# Designing an antibody Fv against a Desulfovibrio cation transporter

The target was a cation transporter from an unclassified Desulfovibrio, or possibly one domain of it.

Target sequence: MNNIRVKHSLPHRVRLKVPAVRNSEKIARNLEKYADDIEGIYWARVNTVCAGLVIRFDESMFTENEIINLFMQQVTQRTT

Starting Fv, numbered sequentially along each chain: VH: QVQLQQPGAELVKPGASVKLSCKASGYPITILVINWVKQRPGQGLEWIGNIRLLNGKTHYNEKFKNKATLTVDTSSSTAYMQLSSLTSDDSAVYYCANFPNSNAYWGQGTLVTVSA VL: DIVMTQAAPSVPVTPGESVSISCRSSKSLVNDDGDTYLYWFLQRPGQSPQLLIYRASNRHSGVPDRFSGSGSGTAFTLRISRVEAEDVGVYYCLQTFETPYTFGAGTKLELK

Here is the predicted structure of the unmutated complex.
């Protein structure tokens, strides 16, 4: 009864909707490469059709909010 | 790409403390984690712990929890490791390193010699 | 803590031969997405460790293709084909799957 719990976020993961990656393989690959060069982030994966971004990370190093802020800043820099 | 700079050597006396530095450049401080690794002469590598450069959050290998203290000076992009109550067992090369999933960055190491 | 075991402390080799260096972990290094968090490093005398292989099987940029990594789960192999004199040094595996990060004890490659 008490387990309606996690409907959108898995442990050590965050999912974002990022319109800027829709149909943009270059932005998508750059975000995934950005993740691969950060200690404490396991990976990022982009679906350019649905504009989805999933990031898996070590919660002992980063908080979910830090991860969101890091990646949204990267999206903003790459689209301006 | 991360560049990590360490002083080459430190000579210290038993019972004293030493503070080793690792200056980072080439990457935003908001994402850097600095790992510290010990290597005694002719021996293997031991992970001591790590620290986030931005906020000083640490993880320690339990073996070194009472020997090493990790700190940062975020404004100078420098991580520090203080080794206390030095004995000859602390004579080693100490590396700082960053270990992202697709790469690894190492400092050149600091040779600490504990001698009376 | 994850124990990393390199059973052979040294491996003698003749230049031109192939050699394999083994590393075993006490726990699976594979996450739920299939990624493996294992590095191979070479430390030549007097130098910092240098990266050879990341994520068990990916050769780092600039590393000759005679170096290859394989394995999954708890058993890993670094293969060096056509060994050259410059390959002499100590080879370490490292797991970064969870803290504390742990190294194998190292395997020294020696020319005979």

Every structure and binding effect described here was computed, not measured.

1. The first candidate put leucine in place of both VH Phe99, whose backbone hydrogen-bonded to target Glu39, and VL Asp35, which only grazed target Trp43 and Arg45. Predicted binding was stronger than at the start, so this became the reference. VH Leu99 kept the backbone bond, and VL Leu35 lay against target Trp43, while VH Asn103 gained a bond to target Asp37 and VH Tyr27 lost one. Leucine plausibly suited the indole ring better than a carboxylate had, though neither swap was tried alone.

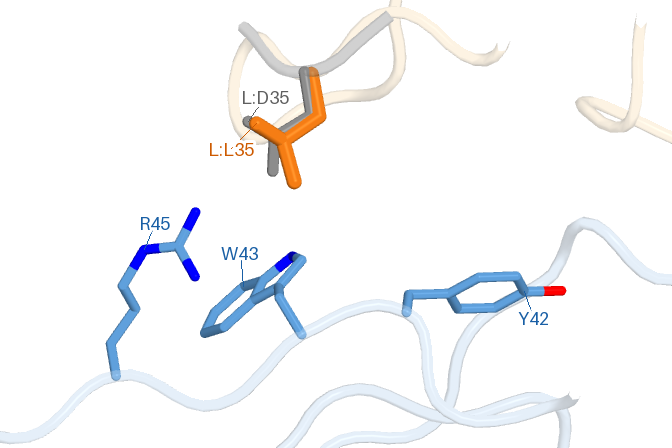
Leucine in place of VL Asp35 near target Tyr42, Trp43 and Arg45, with the old side chain overlaid in gray, the new one orange and the target blue. These views use one predicted model apiece and draw its polar contacts as dashes; the text goes by what most predictions agree on, which may be fewer bonds.

2. Lysine went in place of VH Leu99, backbone-bonded to target Glu39, and leucine in place of VL Phe97, which had no lasting contact. I read the prediction as a large loss for binding, and the reference stood. The Fv could not be placed reliably on the target, leaving no contacts to interpret. Burying a charge at VH 99 may have been costly.

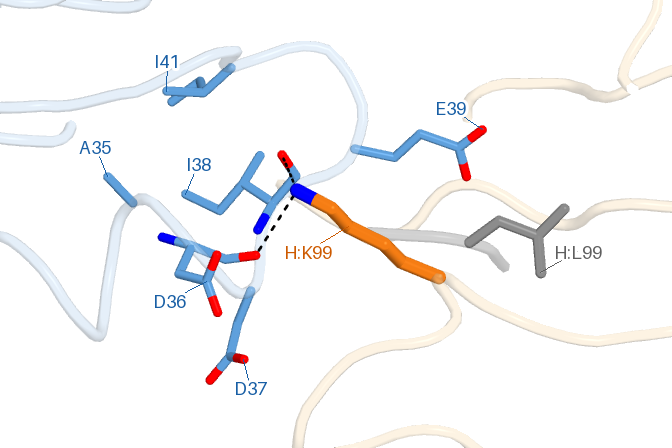
Lysine in place of VH Leu99, with target Asp36, Asp37, Ile38 and Glu39.

3. This candidate had asparagine in place of VH Thr30, which brushed target Phe62, and valine in place of VH Arg52, which lay against Phe62, bonded to the target's Met61 backbone and salt-bridged its Glu66. With both adopted, the Fv was predicted to bind more tightly and became the reference. The pose shifted: VH Asn30 met target Tyr34 and Ile38, and VH Val52 covered target Met61 and Phe62. VH Leu32 settled onto target Ile38, Phe62 and Leu70 as VH Ile31 left the first two. A better hydrophobic fit probably outweighed the lost salt bridge.

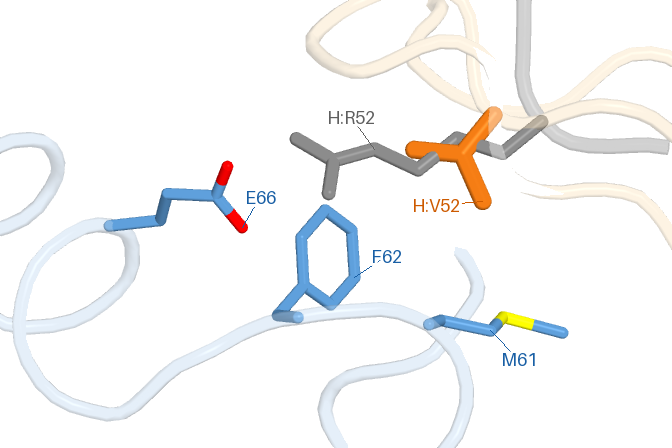
Valine in place of VH Arg52, with target Met61, Phe62 and Glu66.

4. Leucine was tried in place of VL Asp32, the salt-bridge partner of target Arg56. The modelled Fv was about as potent a binder as the reference, and the swap was not kept. Leucine found no steady contact, so the bridge apparently added little, as is common for solvent-exposed ion pairs.

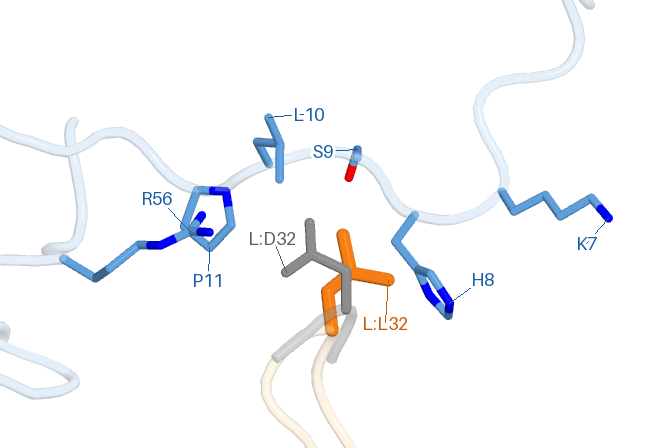
Leucine in place of VL Asp32, with target Leu10, Pro11 and Arg56.

5. Leucine went in place of VL Phe97, which now skimmed target His8 and Ser9. Introducing it left predicted affinity essentially unchanged, and the reference stayed. Leucine made no lasting contact, suggesting a peripheral position. Although the background differed, this pointed to the lysine as the trouble in candidate 2.

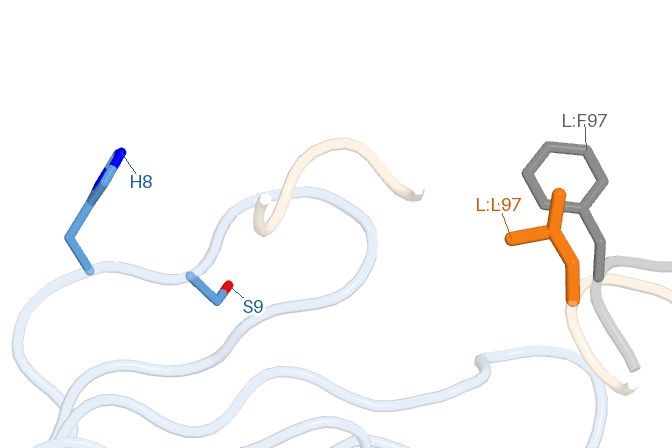
Leucine in place of VL Phe97, with target His8 and Ser9.

6. Next came glycine in place of VH Ser102, in glancing contact with target Asp36 and Asp37. This was computed to be roughly neutral and was not carried forward. Glycine had no stable contact, and the serine presumably had offered little to lose.

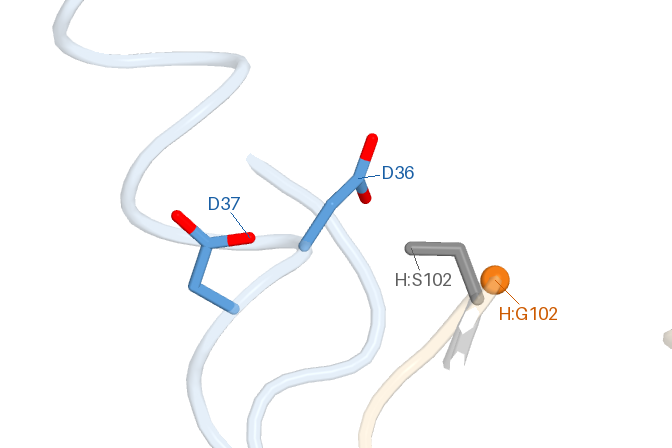
Glycine in place of VH Ser102, with target Asp36 and Asp37.

7. Glutamate went in place of VH Ile29, a CDR-H1 residue with no persistent target contact. Predicted binding strength came out higher, making this the reference. Glutamate did not engage the target either, so contacts did not explain the gain; an effect on loop conformation was one possibility.

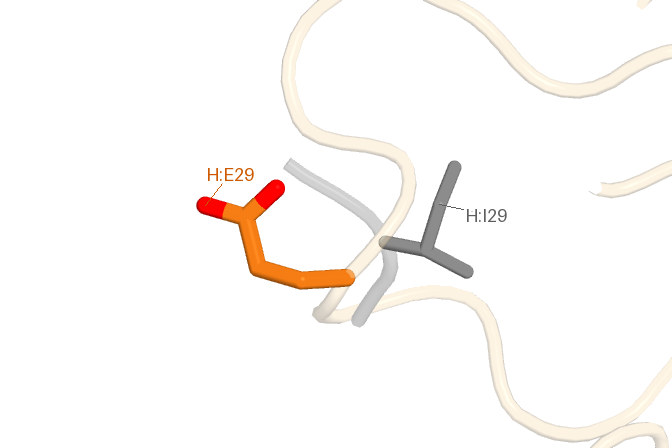
Glutamate in place of VH Ile29, with no target residue close enough to draw.

8. This candidate put proline in place of VH Val33, which rested on target Glu39 and Met61, and isoleucine in place of VH Val52, on target Met61 and Phe62. I took the prediction as a loss for binding, and neither swap stayed. VH Ile52 kept the same partners, while VH Pro33 traded target Met61 for Phe62. VH Tyr27 and Ile31 found new contacts, but VH Asn30 lost target Ile38, and VH Leu32 lost both Ile38 and Phe62. Proline's constrained backbone, or the bulkier isoleucine, may have disturbed the fit of CDR-H1.

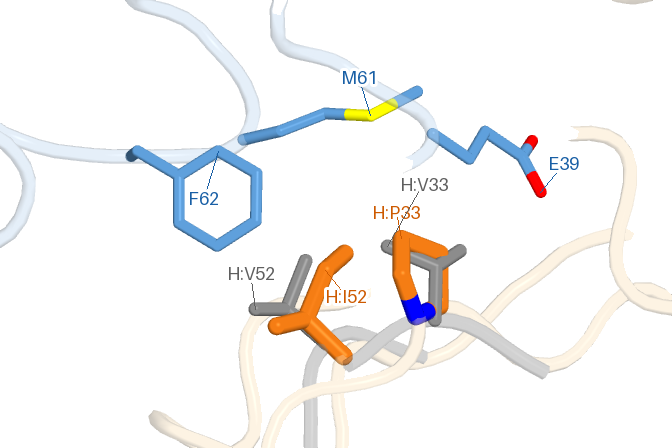
Proline in place of VH Val33 and isoleucine in place of VH Val52, with target Glu39, Met61 and Phe62.

9. Isoleucine went in place of VH Val33, on target Glu39 and Met61, and tyrosine in place of VH Asn101, which hydrogen-bonded to the target backbone at Asp36, Ile41 and Tyr42. With these in, the Fv was expected to bind much as before, and the reference held. VH Ile33 also reached target Phe62, while VH Tyr101 bonded to the target's Gly40 backbone and lay along Gly40, Ile41 and Tyr42. The added packing may have offset the lost bonds, including one from VH His59 to target Ser60.

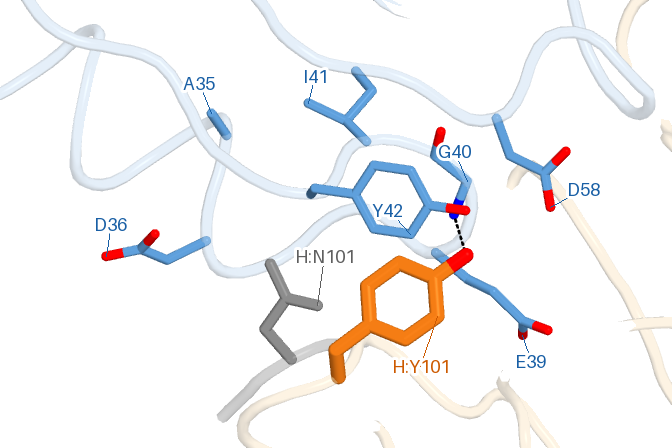
Tyrosine in place of VH Asn101, with target Asp36, Gly40, Ile41 and Tyr42.

10. Arginine was tried in place of VH Lys57, which leaned on target Met61. It left the modelled binder about equally potent and was not retained. Arginine bonded to the target's Met61 backbone and salt-bridged its Glu66, but desolvation and the lost packing may have cancelled the benefit.

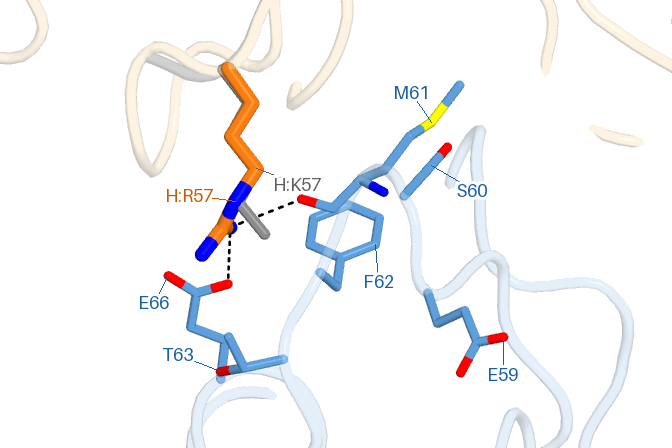
Arginine in place of VH Lys57, with target Ser60, Met61 and Glu66.

11. Isoleucine went in place of VH Asn30, which sat against target Ile38. The swap left computed affinity about where it was, so asparagine stayed. Isoleucine touched the same residue, suggesting that this contact did not need a hydrophobic side chain.

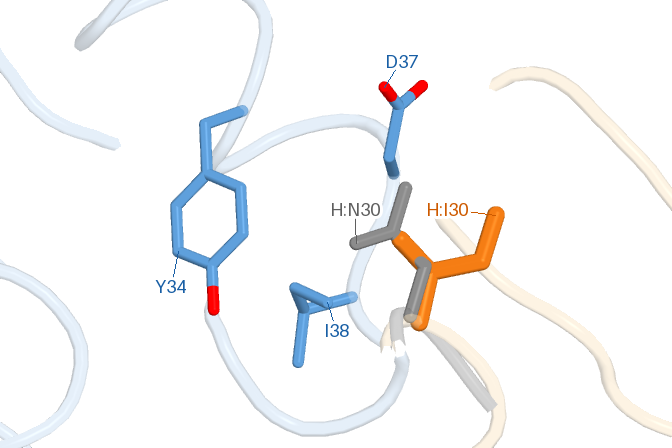
Isoleucine in place of VH Asn30, with target Tyr34, Asp37 and Ile38.

12. Arginine went in place of both VH Leu32, nestled on target Ile38, Phe62 and Leu70, and VH Asn35, hydrogen-bonded to target Glu39. The prediction marked this as a far worse binder, and it was dropped. VH Arg32 touched the same patch and VH Arg35 salt-bridged target Glu39, so the contacts alone showed no defect. I suspected the cost of burying large charged groups, though either swap could have been responsible.

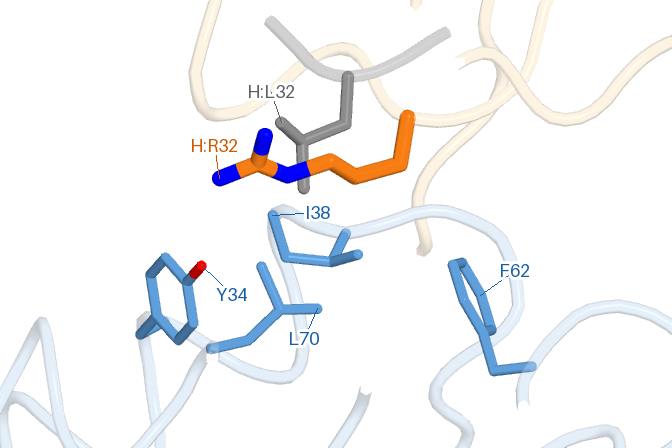
Arginine in place of VH Leu32, with target Tyr34, Ile38, Phe62 and Leu70.

13. This candidate had tyrosine in place of VL Asp32, paired with target Arg56, and arginine in place of VL Tyr101, which just reached target Glu39 and Met61. Predicted binding seemed level with the reference, which was kept. VL Tyr32 exchanged the salt bridge for contact with target Leu10, and VL Arg101 only brushed target Asp58 and Met61. Neither position appeared to bear much load.

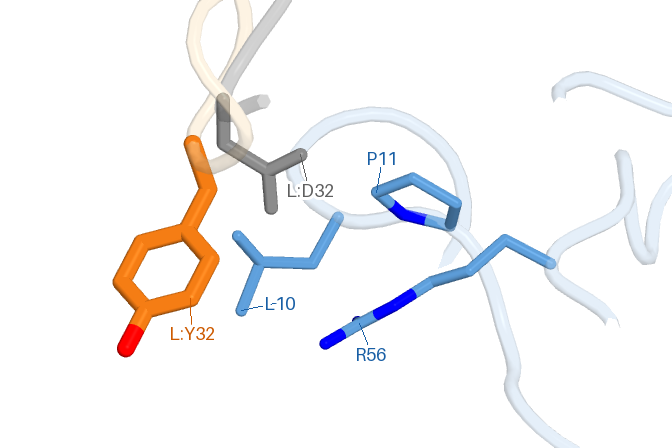
Tyrosine in place of VL Asp32, with target Leu10, Pro11 and Arg56.

14. Tyrosine went in place of VH Val33, on target Glu39 and Met61, and glutamine in place of VL Asp32, bridged to target Arg56. To my eye the computed result was a large loss, and both were discarded. VH Tyr33 added target Phe62, and VL Gln32 grazed target Pro11 and Arg56. VH His59 lost its packing against target Ser60, and VL Arg55 its bond to target Tyr42. Since other swaps at VL 32 had been tolerated, crowding by the ring at VH 33 seemed the likelier cause.

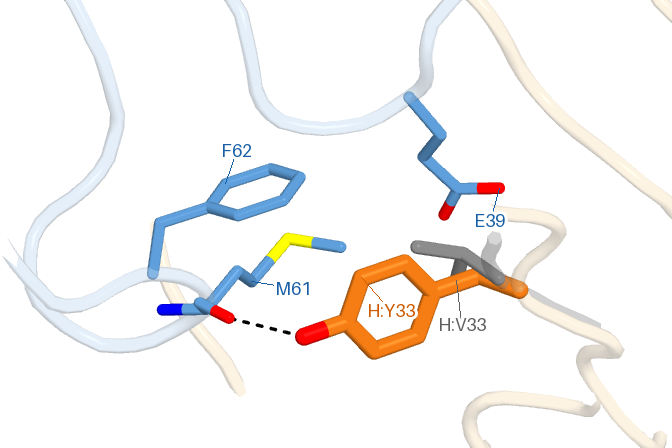
Tyrosine in place of VH Val33, with target Glu39, Met61 and Phe62.

15. Isoleucine went in place of VH Leu32, on target Ile38, Phe62 and Leu70, and leucine in place of VH Asn101, bonded to the target backbone at Asp36, Ile41 and Tyr42. So altered, the Fv was predicted to bind more loosely, and the reference remained. VH Ile32 kept its partners, but VH Leu101 touched only target Tyr42, whose bond with VL Arg55 also vanished. Leucine may have forfeited the hydrogen bonds without tyrosine's compensating contacts, although isoleucine's different shape could also have mattered.

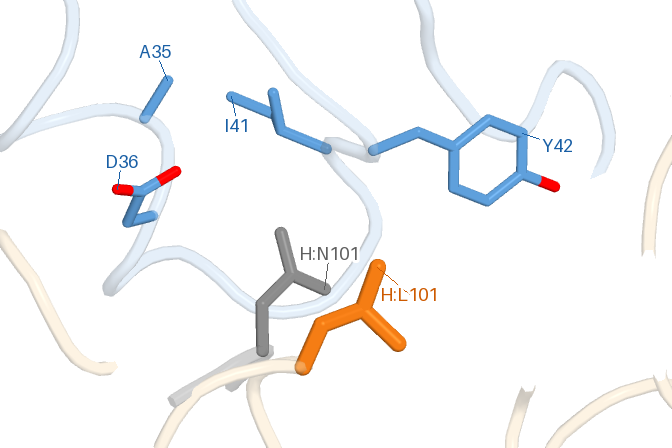
Leucine in place of VH Asn101, with target Asp36, Ile41 and Tyr42.

16. Phenylalanine went in place of VH Val52, on target Met61 and Phe62, and glutamine in place of VH Lys57, on target Met61. The pair rendered the modelled binder far less potent and was set aside. VH Phe52 held only target Met61, and VH Gln57 skimmed target Ile4 and Ser60. VH Ser102 gained bonds, but VH Leu32 lost target Ile38, and VH Val33 and Asn55 lost target Met61. The ring may have pried this region apart, with the missing lysine possibly contributing.

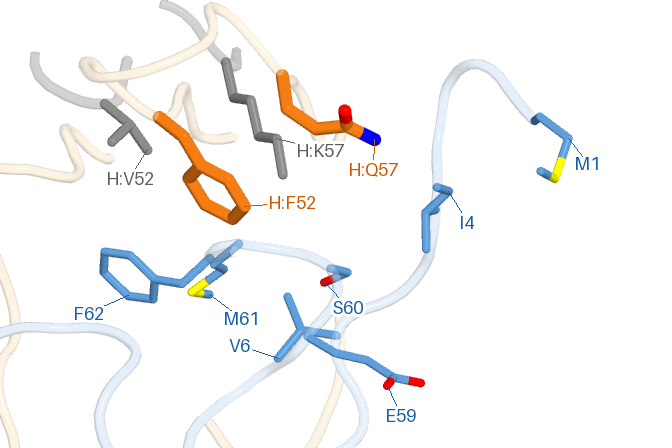
Phenylalanine in place of VH Val52 and glutamine in place of VH Lys57, with target Ile4, Ser60, Met61 and Phe62.

The best design was candidate 7, carrying VH Glu29, Asn30, Val52 and Leu99 with VL Leu35. It was predicted to bind far better than the start, through a confidently modelled interface.

Final Fv: VH: QVQLQQPGAELVKPGASVKLSCKASGYPENILVINWVKQRPGQGLEWIGNIVLLNGKTHYNEKFKNKATLTVDTSSSTAYMQLSSLTSDDSAVYYCANLPNSNAYWGQGTLVTVSA VL: DIVMTQAAPSVPVTPGESVSISCRSSKSLVNDDGLTYLYWFLQRPGQSPQLLIYRASNRHSGVPDRFSGSGSGTAFTLRISRVEAEDVGVYYCLQTFETPYTFGAGTKLELK

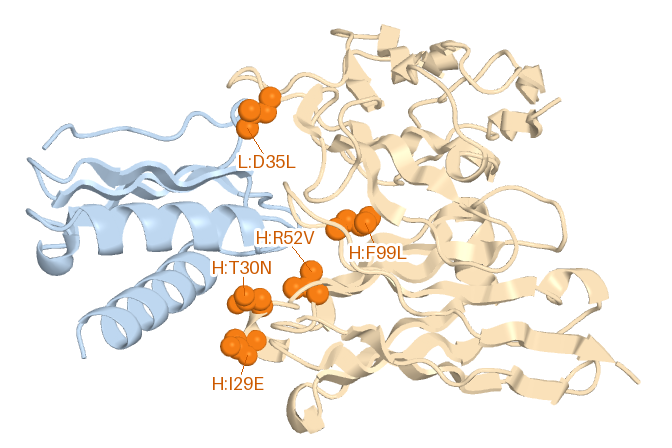
The final complex, with the target pale blue, the Fv pale orange and side chains that differ from the start as orange spheres.

Overall, the predictions favored compact aliphatic side chains on the target's hydrophobic surface of Ile38, Met61, Phe62 and Leu70: leucine at VH 32 and valine at VH 33 and 52. The favored design held target Glu39 through neutral donors, VH Asn35, Asn98 and the Leu99 backbone, and met target Trp43 with VL Asp33 and Leu35. VH 101 seemed to want a side chain able to hydrogen-bond to the target backbone, and glutamate helped at VH 29 for no visible reason.

The predictions argued against aromatic rings at VH 33 or 52, proline at VH 33, leucine at VH 101 and positive charges at VH 32, 35 or 99, though each was tried only alongside another swap. Making or breaking a salt bridge at VH 57 or VL 32 mattered little; what the models appeared to reward was a close, uncrowded hydrophobic fit.